# Mutating a nanobody against an Exiguobacterium Nudix hydrolase

The target is a Nudix hydrolase domain-containing protein from Exiguobacterium.

Target sequence: MDLTFTVNQKKLNIRAVALLIQDGHLLIHRQGEDDFWSLPGGRVQFGESGAKAIEREILEELGQSIEPPVFRFLHENFFEYADHQFHELGMFYEVVCREPLPLSTEDFYGPESEGLTYCFVPFDKLDQYTLYPGELSKMLQTNMFPTLLTNDI

Starting nanobody, numbered sequentially rather than by an antibody scheme: EVQLVESGGGLVQPGGSLRLSCAASGRTLKYRVLAWYRQAPGKGRELVAGIDPDGDTLYADSVKGRFTISRDNAKNTLYLQMNSLRPEDTAVYYCVALQGGGSWYFLVLAEENGYWGQGTLVTVSS

In silico complex, binder last:
Amino acid sequence: MDLTFTVNQKKLNIRAVALLIQDGHLLIHRQGEDDFWSLPGGRVQFGESGAKAIEREILEELGQSIEPPVFRFLHENFFEYADHQFHELGMFYEVVCREPLPLSTEDFYGPESEGLTYCFVPFDKLDQYTLYPGELSKMLQTNMFPTLLTNDI
Amino acid sequence: EVQLVESGGGLVQPGGSLRLSCAASGRTLKYRVLAWYRQAPGKGRELVAGIDPDGDTLYADSVKGRFTISRDNAKNTLYLQMNSLRPEDTAVYYCVALQGGGSWYFLVLAEENGYWGQGTLVTVSS
């Protein structure tokens, strides 16, 4: 059961997000040909740690086991839309696969039924991609991570 | 790439019911936030209802309790059940599939980056 919460016009959710890095490249993905790219991950289930959620999500998406993930920062995202208020928490972990994936800067694909497109991007080219959350490209290029990132409005 | 087609609109009397469908071709919708918007003559588009990949929903206050959003991932289809219709519900109804891997945040970007259907007209007239 995913950790999500809705009361009236207020929503909370909690995600775990993988900064999967190989040889100075970040793994990013998108659905189909979407304009926005994001990182592998998913919602945290009740009773599941963020580290366990990442382990589960990487195995499900990529068929890979990982070294123990290393927590990097917490992202708080507050936004409003159509009289609804949203509070998102994202736990960002550095991830290393126990067996390296083939390193390719060209698109590659997960199962066709899932519709995901993957790409490894060197850090100095991340600004050529529209990443969600938007601050992520700058953090990775500068190698400067806050303990807590808060976006409001 | 994601192509959406709405159906089920039409003329209905106040108090009546309609069920809208939105079928997708191409890519699966199952990992996307999906929504219904509507646009009355001379007004902007407004959110009616949304549903995320986990089945969590949201509704505009004006339709809460009367409308029900649902999805059938096996049929790659989004639904809007509309009950107790009022003349104020008269609008072109659009379905939209959001980018961004199932985050509600992409509602903020729906106008710019959503995949929109062509719309289906609902007329509620005495």
């Amino acid at each position: 059961m995913d950790l999500t919460f809705t009361v009236n016009q207020k929503k909370l959710n909690i995600r775990a997000v993988a900064l999967l890095i190989q040889d100075g490249h970040l793994l990013i993905h998108r659905q189909g040909e979407d304009d926005f790219w994001s990182l592998p991950g998913g919602r945290v289930q009740f009773g599941e740690s963020g580290a366990k959620a990442i382990e589960r999500e990487i195995l499900e998406e990529l068929g890979q086991s990982i070294e123990p993930p290393v927590f990097r920062f917490l992202h708080e995202n507050f936004f409003e839309y159509a009289d609804h208020q949203f509070h998102e928490l994202g736990m960002f972990y550095e991830v290393v696969c126990r067996e390296p994936l083939p390193l390719s800067t060209e698109d590659f694909y997960g199962p066709e039924s899932e519709g995901l497109t993957y790409c490894f991007v060197p850090f100095d080219k991340l600004d050529q991609y529209t990443l969600y959350p938007g601050e992520l490209s700058k953090m990775l290029q500068t190698n400067m991570f806050p303990t807590l990132l808060t976006n409001d409005i | 790439e994601v192509q959406l087609v709405e159906s089920g609109g039409g003329l209905v009397q106040p108090g009546g019911s309609l069920r809208l469908s939105c079928a997708a071709s191409g890519r699966t919708l199952k990992y996307r936030v999906l929504a219904w918007y509507r646009q009355a003559p001379g007004k902007g588009r407004e959110l009616v209802a949304g549903i995320d990949p986990d089945g969590d929903t949201l509704y505009a206050d004006s339709v809460k309790g009367r409308f029900t959003i649902s999805r059938d991932n096996a049929k790659n289809t989004l639904y809007l059940q509309m009950n107790s219709l009022r003349p104020e519900d008269t609008a072109v109804y659009y379905c939209v599939a959001l980018q961004g891997g199932g985050s509600w945040y992409f509602l903020v970007l729906a106008e710019e980056n959503g995949y929109w259907g062509q719309g289906t007209l609902v007329t509620v007239s005495s």

Every structure and binding change here is a computer prediction, not a measurement.

## L109N and N113F

The first candidate makes L109N and N113F in CDR3, and the pair is predicted to be tolerated. Asparagine 109 touches the target's F36, as leucine did. Phenylalanine 113 gives up a hydrogen bond to target D35 but rests against D35 and F36. With no clear gain, the starting design remains the current lead.

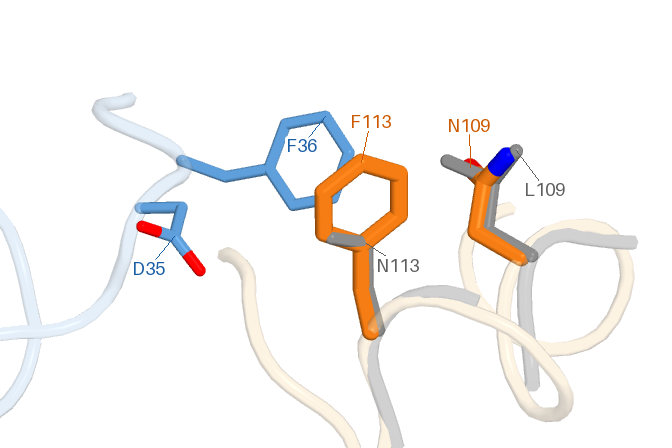
Binder mutations L109N and N113F beside target D35 and F36, with old side chains gray, new ones orange and target residues blue. The close-ups each come from a single predicted structure, whose polar contacts are dashed; the text goes by what most predictions agree on, which may be fewer bonds.

## D54Y and Y105F

Combining D54Y in CDR2 with Y105F in CDR3 outperforms the current lead in silico. The binder's D54 forms a salt bridge with target R43 but also sits near the negatively charged D2. Tyrosine lies against both, plausibly trading the bridge for packing without repulsion. At binder position 105, the ring loses its hydroxyl, keeps target F79 and Y132, and adds the hydrophobic I153. Either mutation could supply the gain, and both are carried forward.

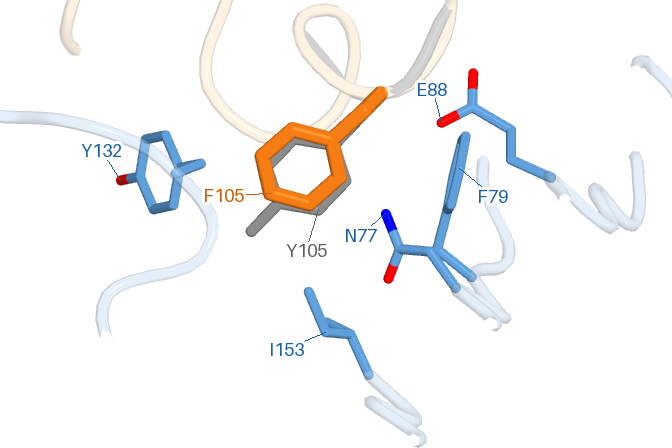
Binder mutation Y105F among target N77, F79, E88, Y132 and I153.

## R32S and S103R

R32S in CDR1 and S103R in CDR3 are predicted to destabilize the complex severely. In the current lead, binder R32 touches target Q31 and forms a salt bridge with D34, while binder S103 hydrogen-bonds to target E88. The candidate cannot be placed reliably, so losing the bridge and crowding a small residue's site are only possible explanations.

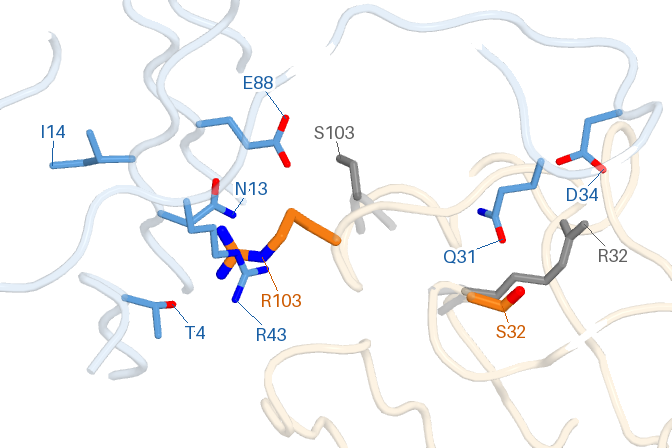
R32S and S103R laid onto the current lead's pose, near target Q31, D34, R43 and E88.

## L58D and N113H

With L58D in CDR2 and N113H in CDR3, the candidate comes out far behind in the prediction. Binder L58 nestles against target K11, H84 and F86. Aspartate keeps only H84, adding a hydrogen bond there, and the neighboring binder T57 loses its backbone bond to K11. Histidine 113 gains a hydrogen bond to target D35. The new bonds may not repay the cost of placing a charge on a largely nonpolar patch.

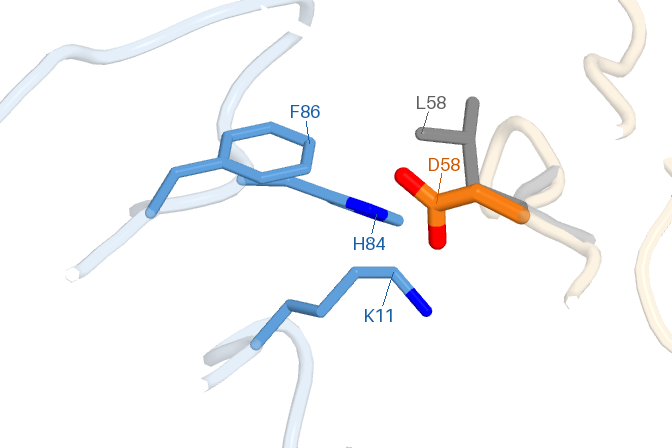
Binder mutation L58D beside target K11, H84 and F86.

## L107W and N113Y

The CDR3 mutations L107W and N113Y underperform by a wide margin in silico. The larger rings keep their predecessors' target partners, Y81 and F36 respectively. Elsewhere, binder K30 loses its salt bridge to target E114, binder Y37 its packing against Y81, and binder G100 its backbone bond to target Q31. The added bulk may be shifting the nanobody as a whole.

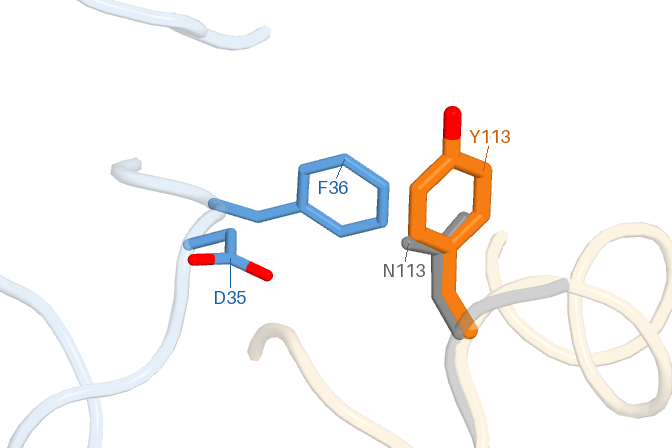
Binder mutation N113Y next to target D35 and F36.

## Y31F and G100A

Pairing Y31F in CDR1 with G100A in CDR3 is predicted to be highly damaging. Binder Y31 hydrogen-bonds to target E114, and the backbone of binder G100 bonds to target Q31 and D34. Phenylalanine lacks the hydroxyl for the E114 bond, and alanine may restrict the loop's shape. Neither idea can be checked, because no trustworthy bound arrangement emerges.

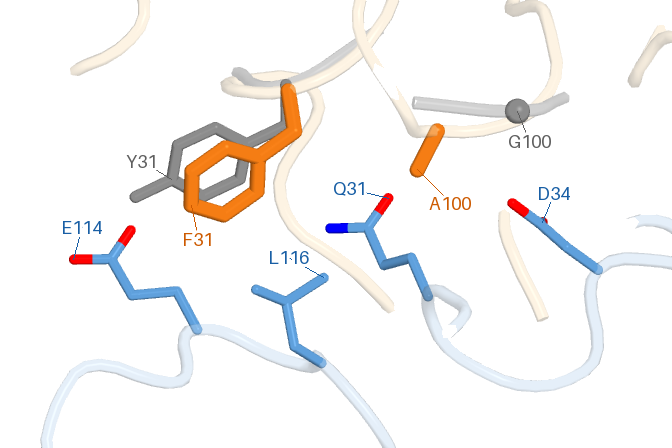
Binder mutations Y31F and G100A with target Q31, D34, E114 and L116.

## L58I and G101Q

L58I in CDR2 and G101Q in CDR3 leave the prediction about level. Isoleucine keeps target H84 but loses K11 and F86. Where glycine only grazes target Q31 and S38, glutamine touches H29 and makes a backbone hydrogen bond to R15. Gains may offset losses, or binder position 58 may care more about staying nonpolar than about exact shape. The current lead is unchanged.

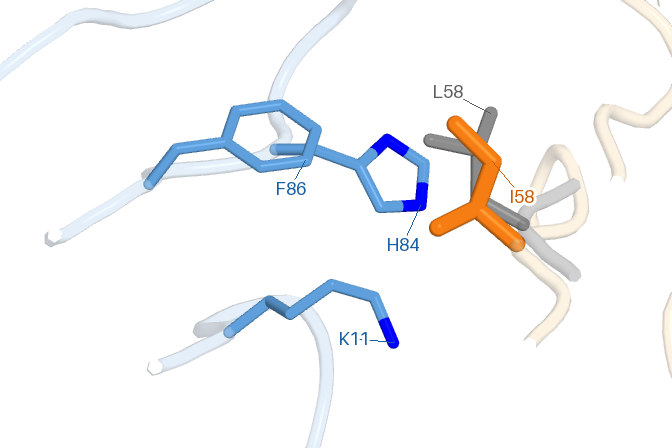
Binder mutation L58I alongside target K11, H84 and F86.

## F106Y and L109F

The candidate carrying F106Y and L109F in CDR3 comes out ahead in the prediction. Both positions stay against target F36, while contact with target Y132 passes from binder position 106 to the new F109. Binder N113 also regains its hydrogen bond to target D35. A ring at 109 may span this aromatic surface better than leucine, though its effect is not isolated. Both mutations join the current lead.

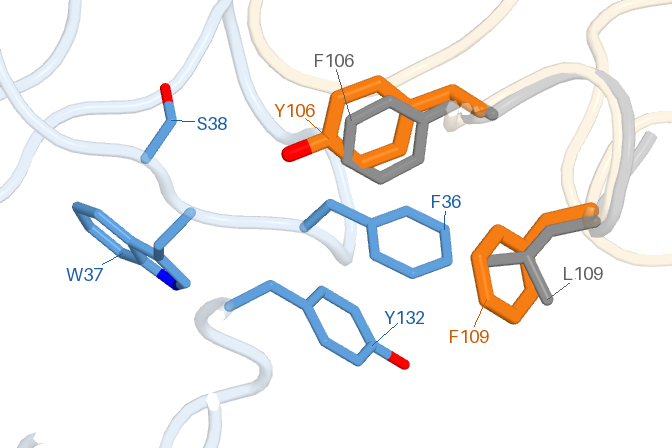
Binder mutations F106Y and L109F with target F36, W37, S38 and Y132.

## T28V and W104V

T28V in CDR1 plus W104V in CDR3 is predicted to be strongly destabilizing. Binder T28 only brushes target S113 and E114, whereas binder W104 lies against target K11, F79 and F86. Valine cannot cover the same area as tryptophan, making W104V the likelier cause, but the candidate's position on the target is too uncertain to confirm it.

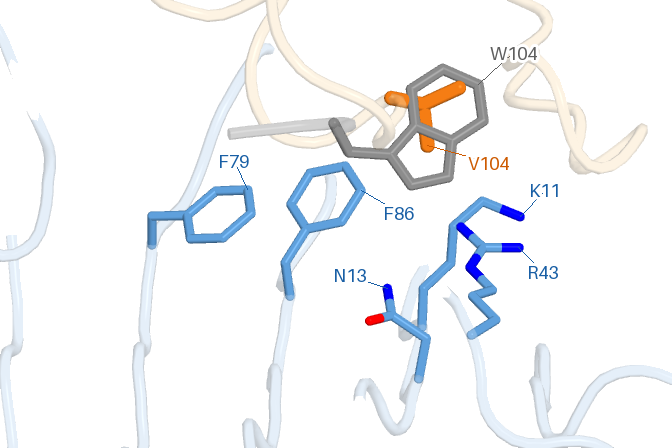
W104V overlaid on the current lead's pose, among target K11, N13, R43, F79 and F86.

## G100E and F109Y

Together, G100E and F109Y in CDR3 underperform in silico. Glutamate hydrogen-bonds to target H29 and touches R30, Q31 and L116, while tyrosine adds a hydrogen bond to target Y132. However, CDR1 rearranges: binder R27, T28 and R32 make new contacts with target Q31, and binder Y31 loses its hold on Q31 and E114. The local gains seem to cost more in the neighboring loop than they return.

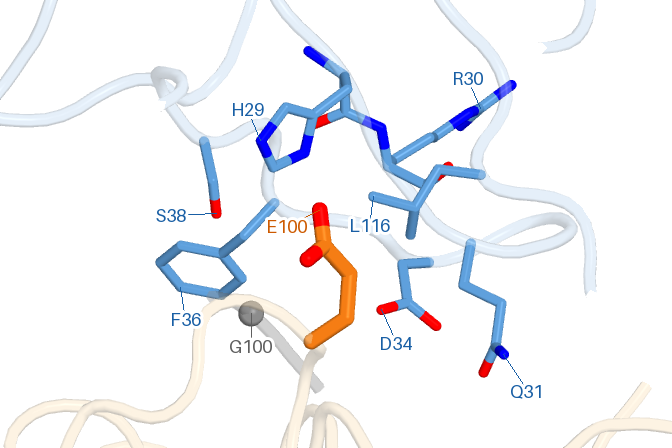
Binder mutation G100E among target H29, R30, Q31, D34, S38 and L116.

## F105Y and F109N

Making F105Y and F109N in CDR3 puts the candidate far behind in the prediction. The restored tyrosine loses target I153, and asparagine keeps target F36 but loses Y132. Binder N113 also drops its bond to target D35, although binder V108 gains contact with target Y81. The result suggests that this part of the surface prefers nonpolar rings.

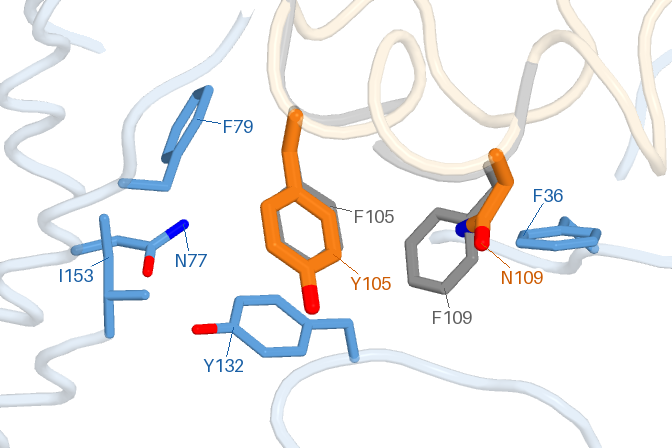
Binder mutations F105Y and F109N with target F36, F79, Y132 and I153.

## F109N and N113Y

F109N, this time with N113Y, is predicted to be damaging. Binder position 109 again loses target Y132, and tyrosine 113 replaces a hydrogen bond to target D35 with simple packing. Asparagine at 109 is tolerated in the first candidate, but there it replaces a leucine with no Y132 contact to lose, which may explain the difference.

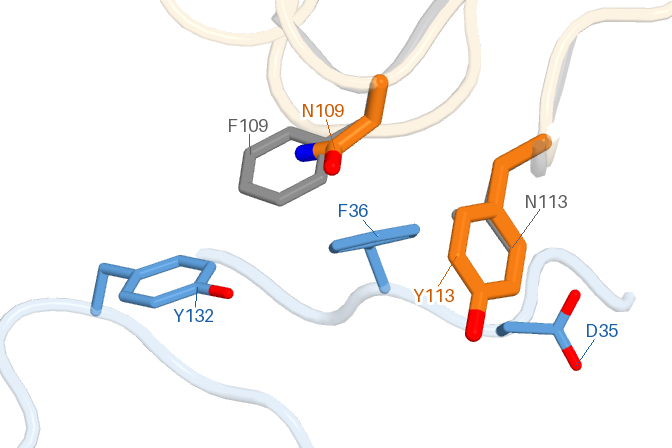
Binder mutations F109N and N113Y near target D35, F36 and Y132.

## R32L and L58D

A candidate with R32L in CDR1 and L58D in CDR2 underperforms heavily in silico. Leucine cannot reproduce arginine's salt bridge with target D34, and aspartate again brings charge to the position facing target K11, H84 and F86. No dependable bound structure results, so these explanations rest on the old contacts, and either mutation might suffice.

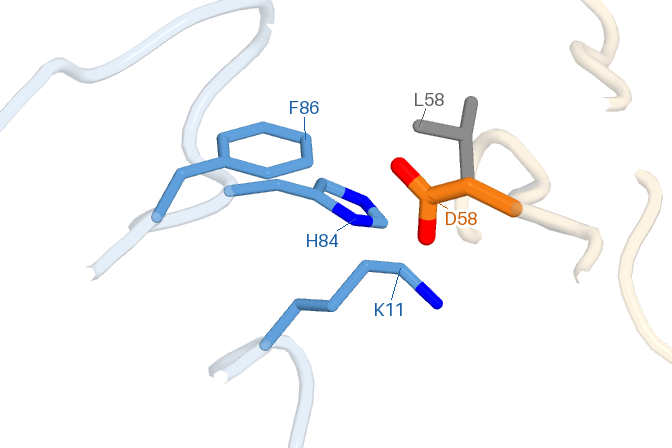
Binder mutation L58D shown with target K11, H84 and F86.

## Y31N and N113F

Y31N in CDR1 and N113F in CDR3 are predicted to be tolerated, leaving the current lead in place. Asparagine 31 loses tyrosine's packing against target E114 but hydrogen-bonds to that residue's side chain and backbone, and keeps the backbone bond to target Q31. Phenylalanine 113 again lies against target D35 and F36. This suggests that polar bonding matters more than a ring at binder position 31.

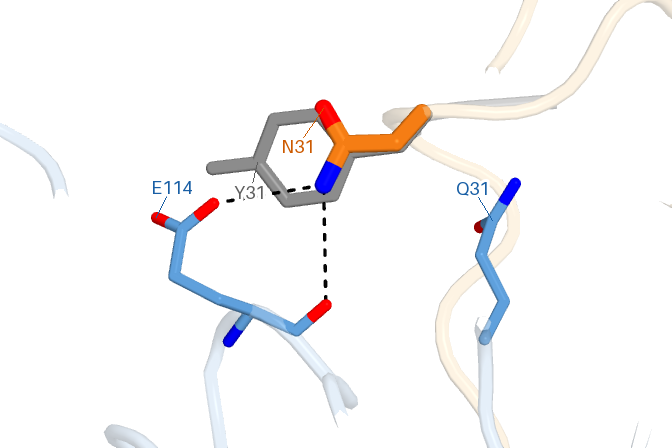
Binder mutation Y31N beside target Q31 and E114.

## Y31R and L98V

The combination of Y31R in CDR1 and L98V in CDR3 is predicted to be advantageous. Arginine keeps the backbone bond to target Q31, forms salt bridges with E61 and E114, and touches L116. Binder K30 gains contacts with target S113 and E114, although binder Q99, S103 and N113 lose hydrogen bonds to target F36, E88 and D35, respectively.

A positive charge in this acidic patch is the natural explanation. Binder position 98 has no lasting target contact before or after, but an indirect contribution remains possible. Both mutations are carried forward.

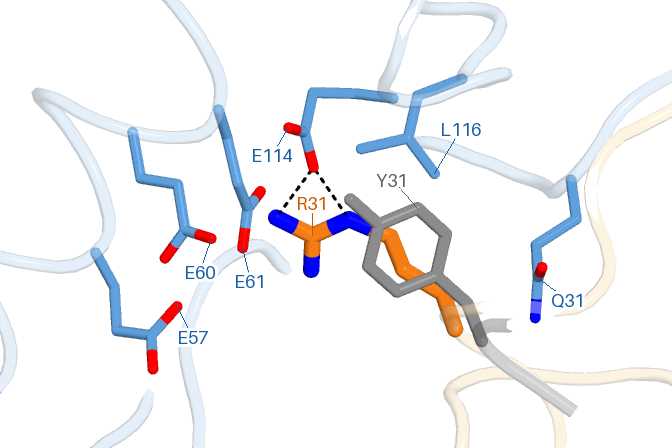
Binder mutation Y31R among target Q31, E57, E60, E61, E114 and L116.

## D52A and V108I

D52A in CDR2 and V108I in CDR3 come out far behind in the prediction. Alanine removes the charge that pairs binder D52 with target R43, and isoleucine adds bulk where binder V108 meets target Y81. The lost salt bridge looks the more drastic change, but without a reliable placement, crowding cannot be excluded.

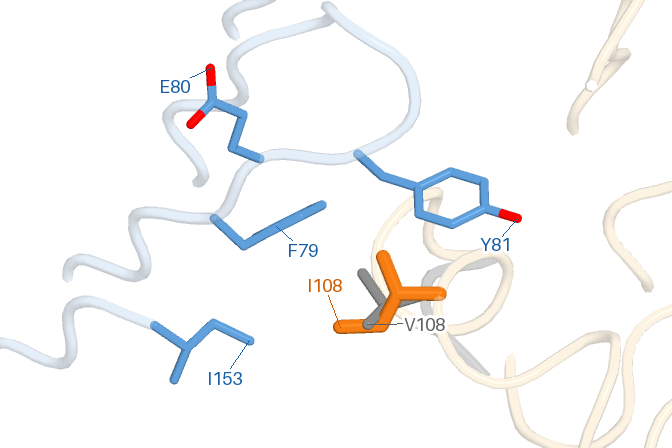
V108I laid onto the current lead's pose, beside target F79, E80, Y81 and I153.

## D52R and F105H

Introducing D52R in CDR2 with F105H in CDR3 is predicted to destabilize the complex greatly. Arginine would turn the attraction to target R43 into repulsion, and histidine would put a more polar ring against target F79, Y132 and I153. Both are inferences from the current lead, since the candidate finds no convincing position on the target.

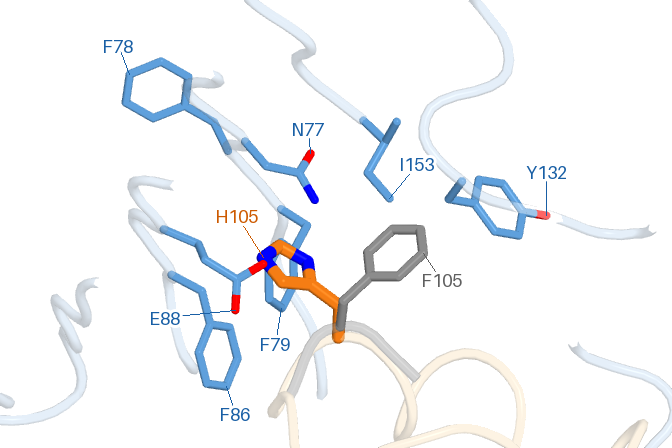
F105H superimposed on the current lead's pose, near target F79, F86, E88, Y132 and I153.

## R32Q and N113L

R32Q in CDR1 with N113L in CDR3 underperforms sharply in silico. Leucine 113 keeps the contact with target F36, but glutamine 32 loses the salt bridge to target D34 and hardly reaches Q31. Binder R27 takes up D34 instead, while binder R31 and G100 lose their backbone bonds to Q31. Binder R32 may therefore help position the surrounding loops, a job that a bridge from elsewhere does not seem to do.

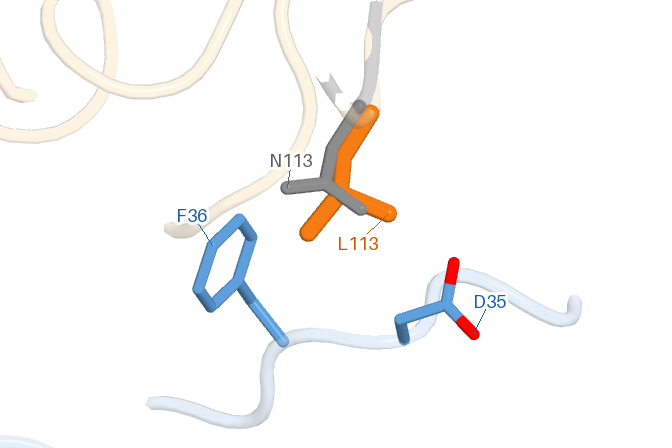
Binder mutation N113L next to target D35 and F36.

## The final design

The best design overall comes from the Y31R and L98V candidate, which also carries D54Y, Y105F, F106Y and L109F. It comes out far ahead of the start in the prediction, and its interface is modelled with confidence.

Final sequence: EVQLVESGGGLVQPGGSLRLSCAASGRTLKRRVLAWYRQAPGKGRELVAGIDPYGDTLYADSVKGRFTISRDNAKNTLYLQMNSLRPEDTAVYYCVAVQGGGSWFYLVFAEENGYWGQGTLVTVSS

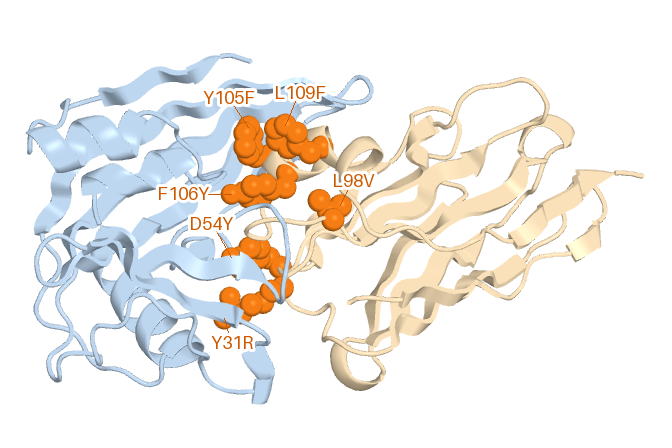
The whole final complex, with the target pale blue, the binder pale orange and side chains that differ from the start as orange spheres.

## What this target wants from a binder

Because the mutations come in pairs, preferences at single positions are inferences. In CDR1, the predictions favor positive charge: binder K30 and R31 face the target's acidic E61 and E114 patch, and binder R32 pairs with target D34. In CDR2, they favor an acid at 52 for target R43, a neutral ring at 54 beside target D2, and an aliphatic residue at 58 near target H84. Binder D56, never varied, adds a salt bridge to target K11.

In CDR3, the predictions favor aromatic side chains: W104 against target K11, F79 and F86, F105 against target F79, Y132 and I153, and Y106 and F109 against target F36. Binder L107 and V108 meet target Y81, joined by framework Y37 and L47, and glycine appears to suit binder position 100.

The predictions argue against replacing binder R32 or D52, shrinking W104, putting an acid at 58, adding bulk at 100, 107 or 108, or making 105 and 109 more polar. They favor matched charges and well-fitted nonpolar surfaces over extra hydrogen bonds, especially when a new bond comes at the expense of a neighboring loop.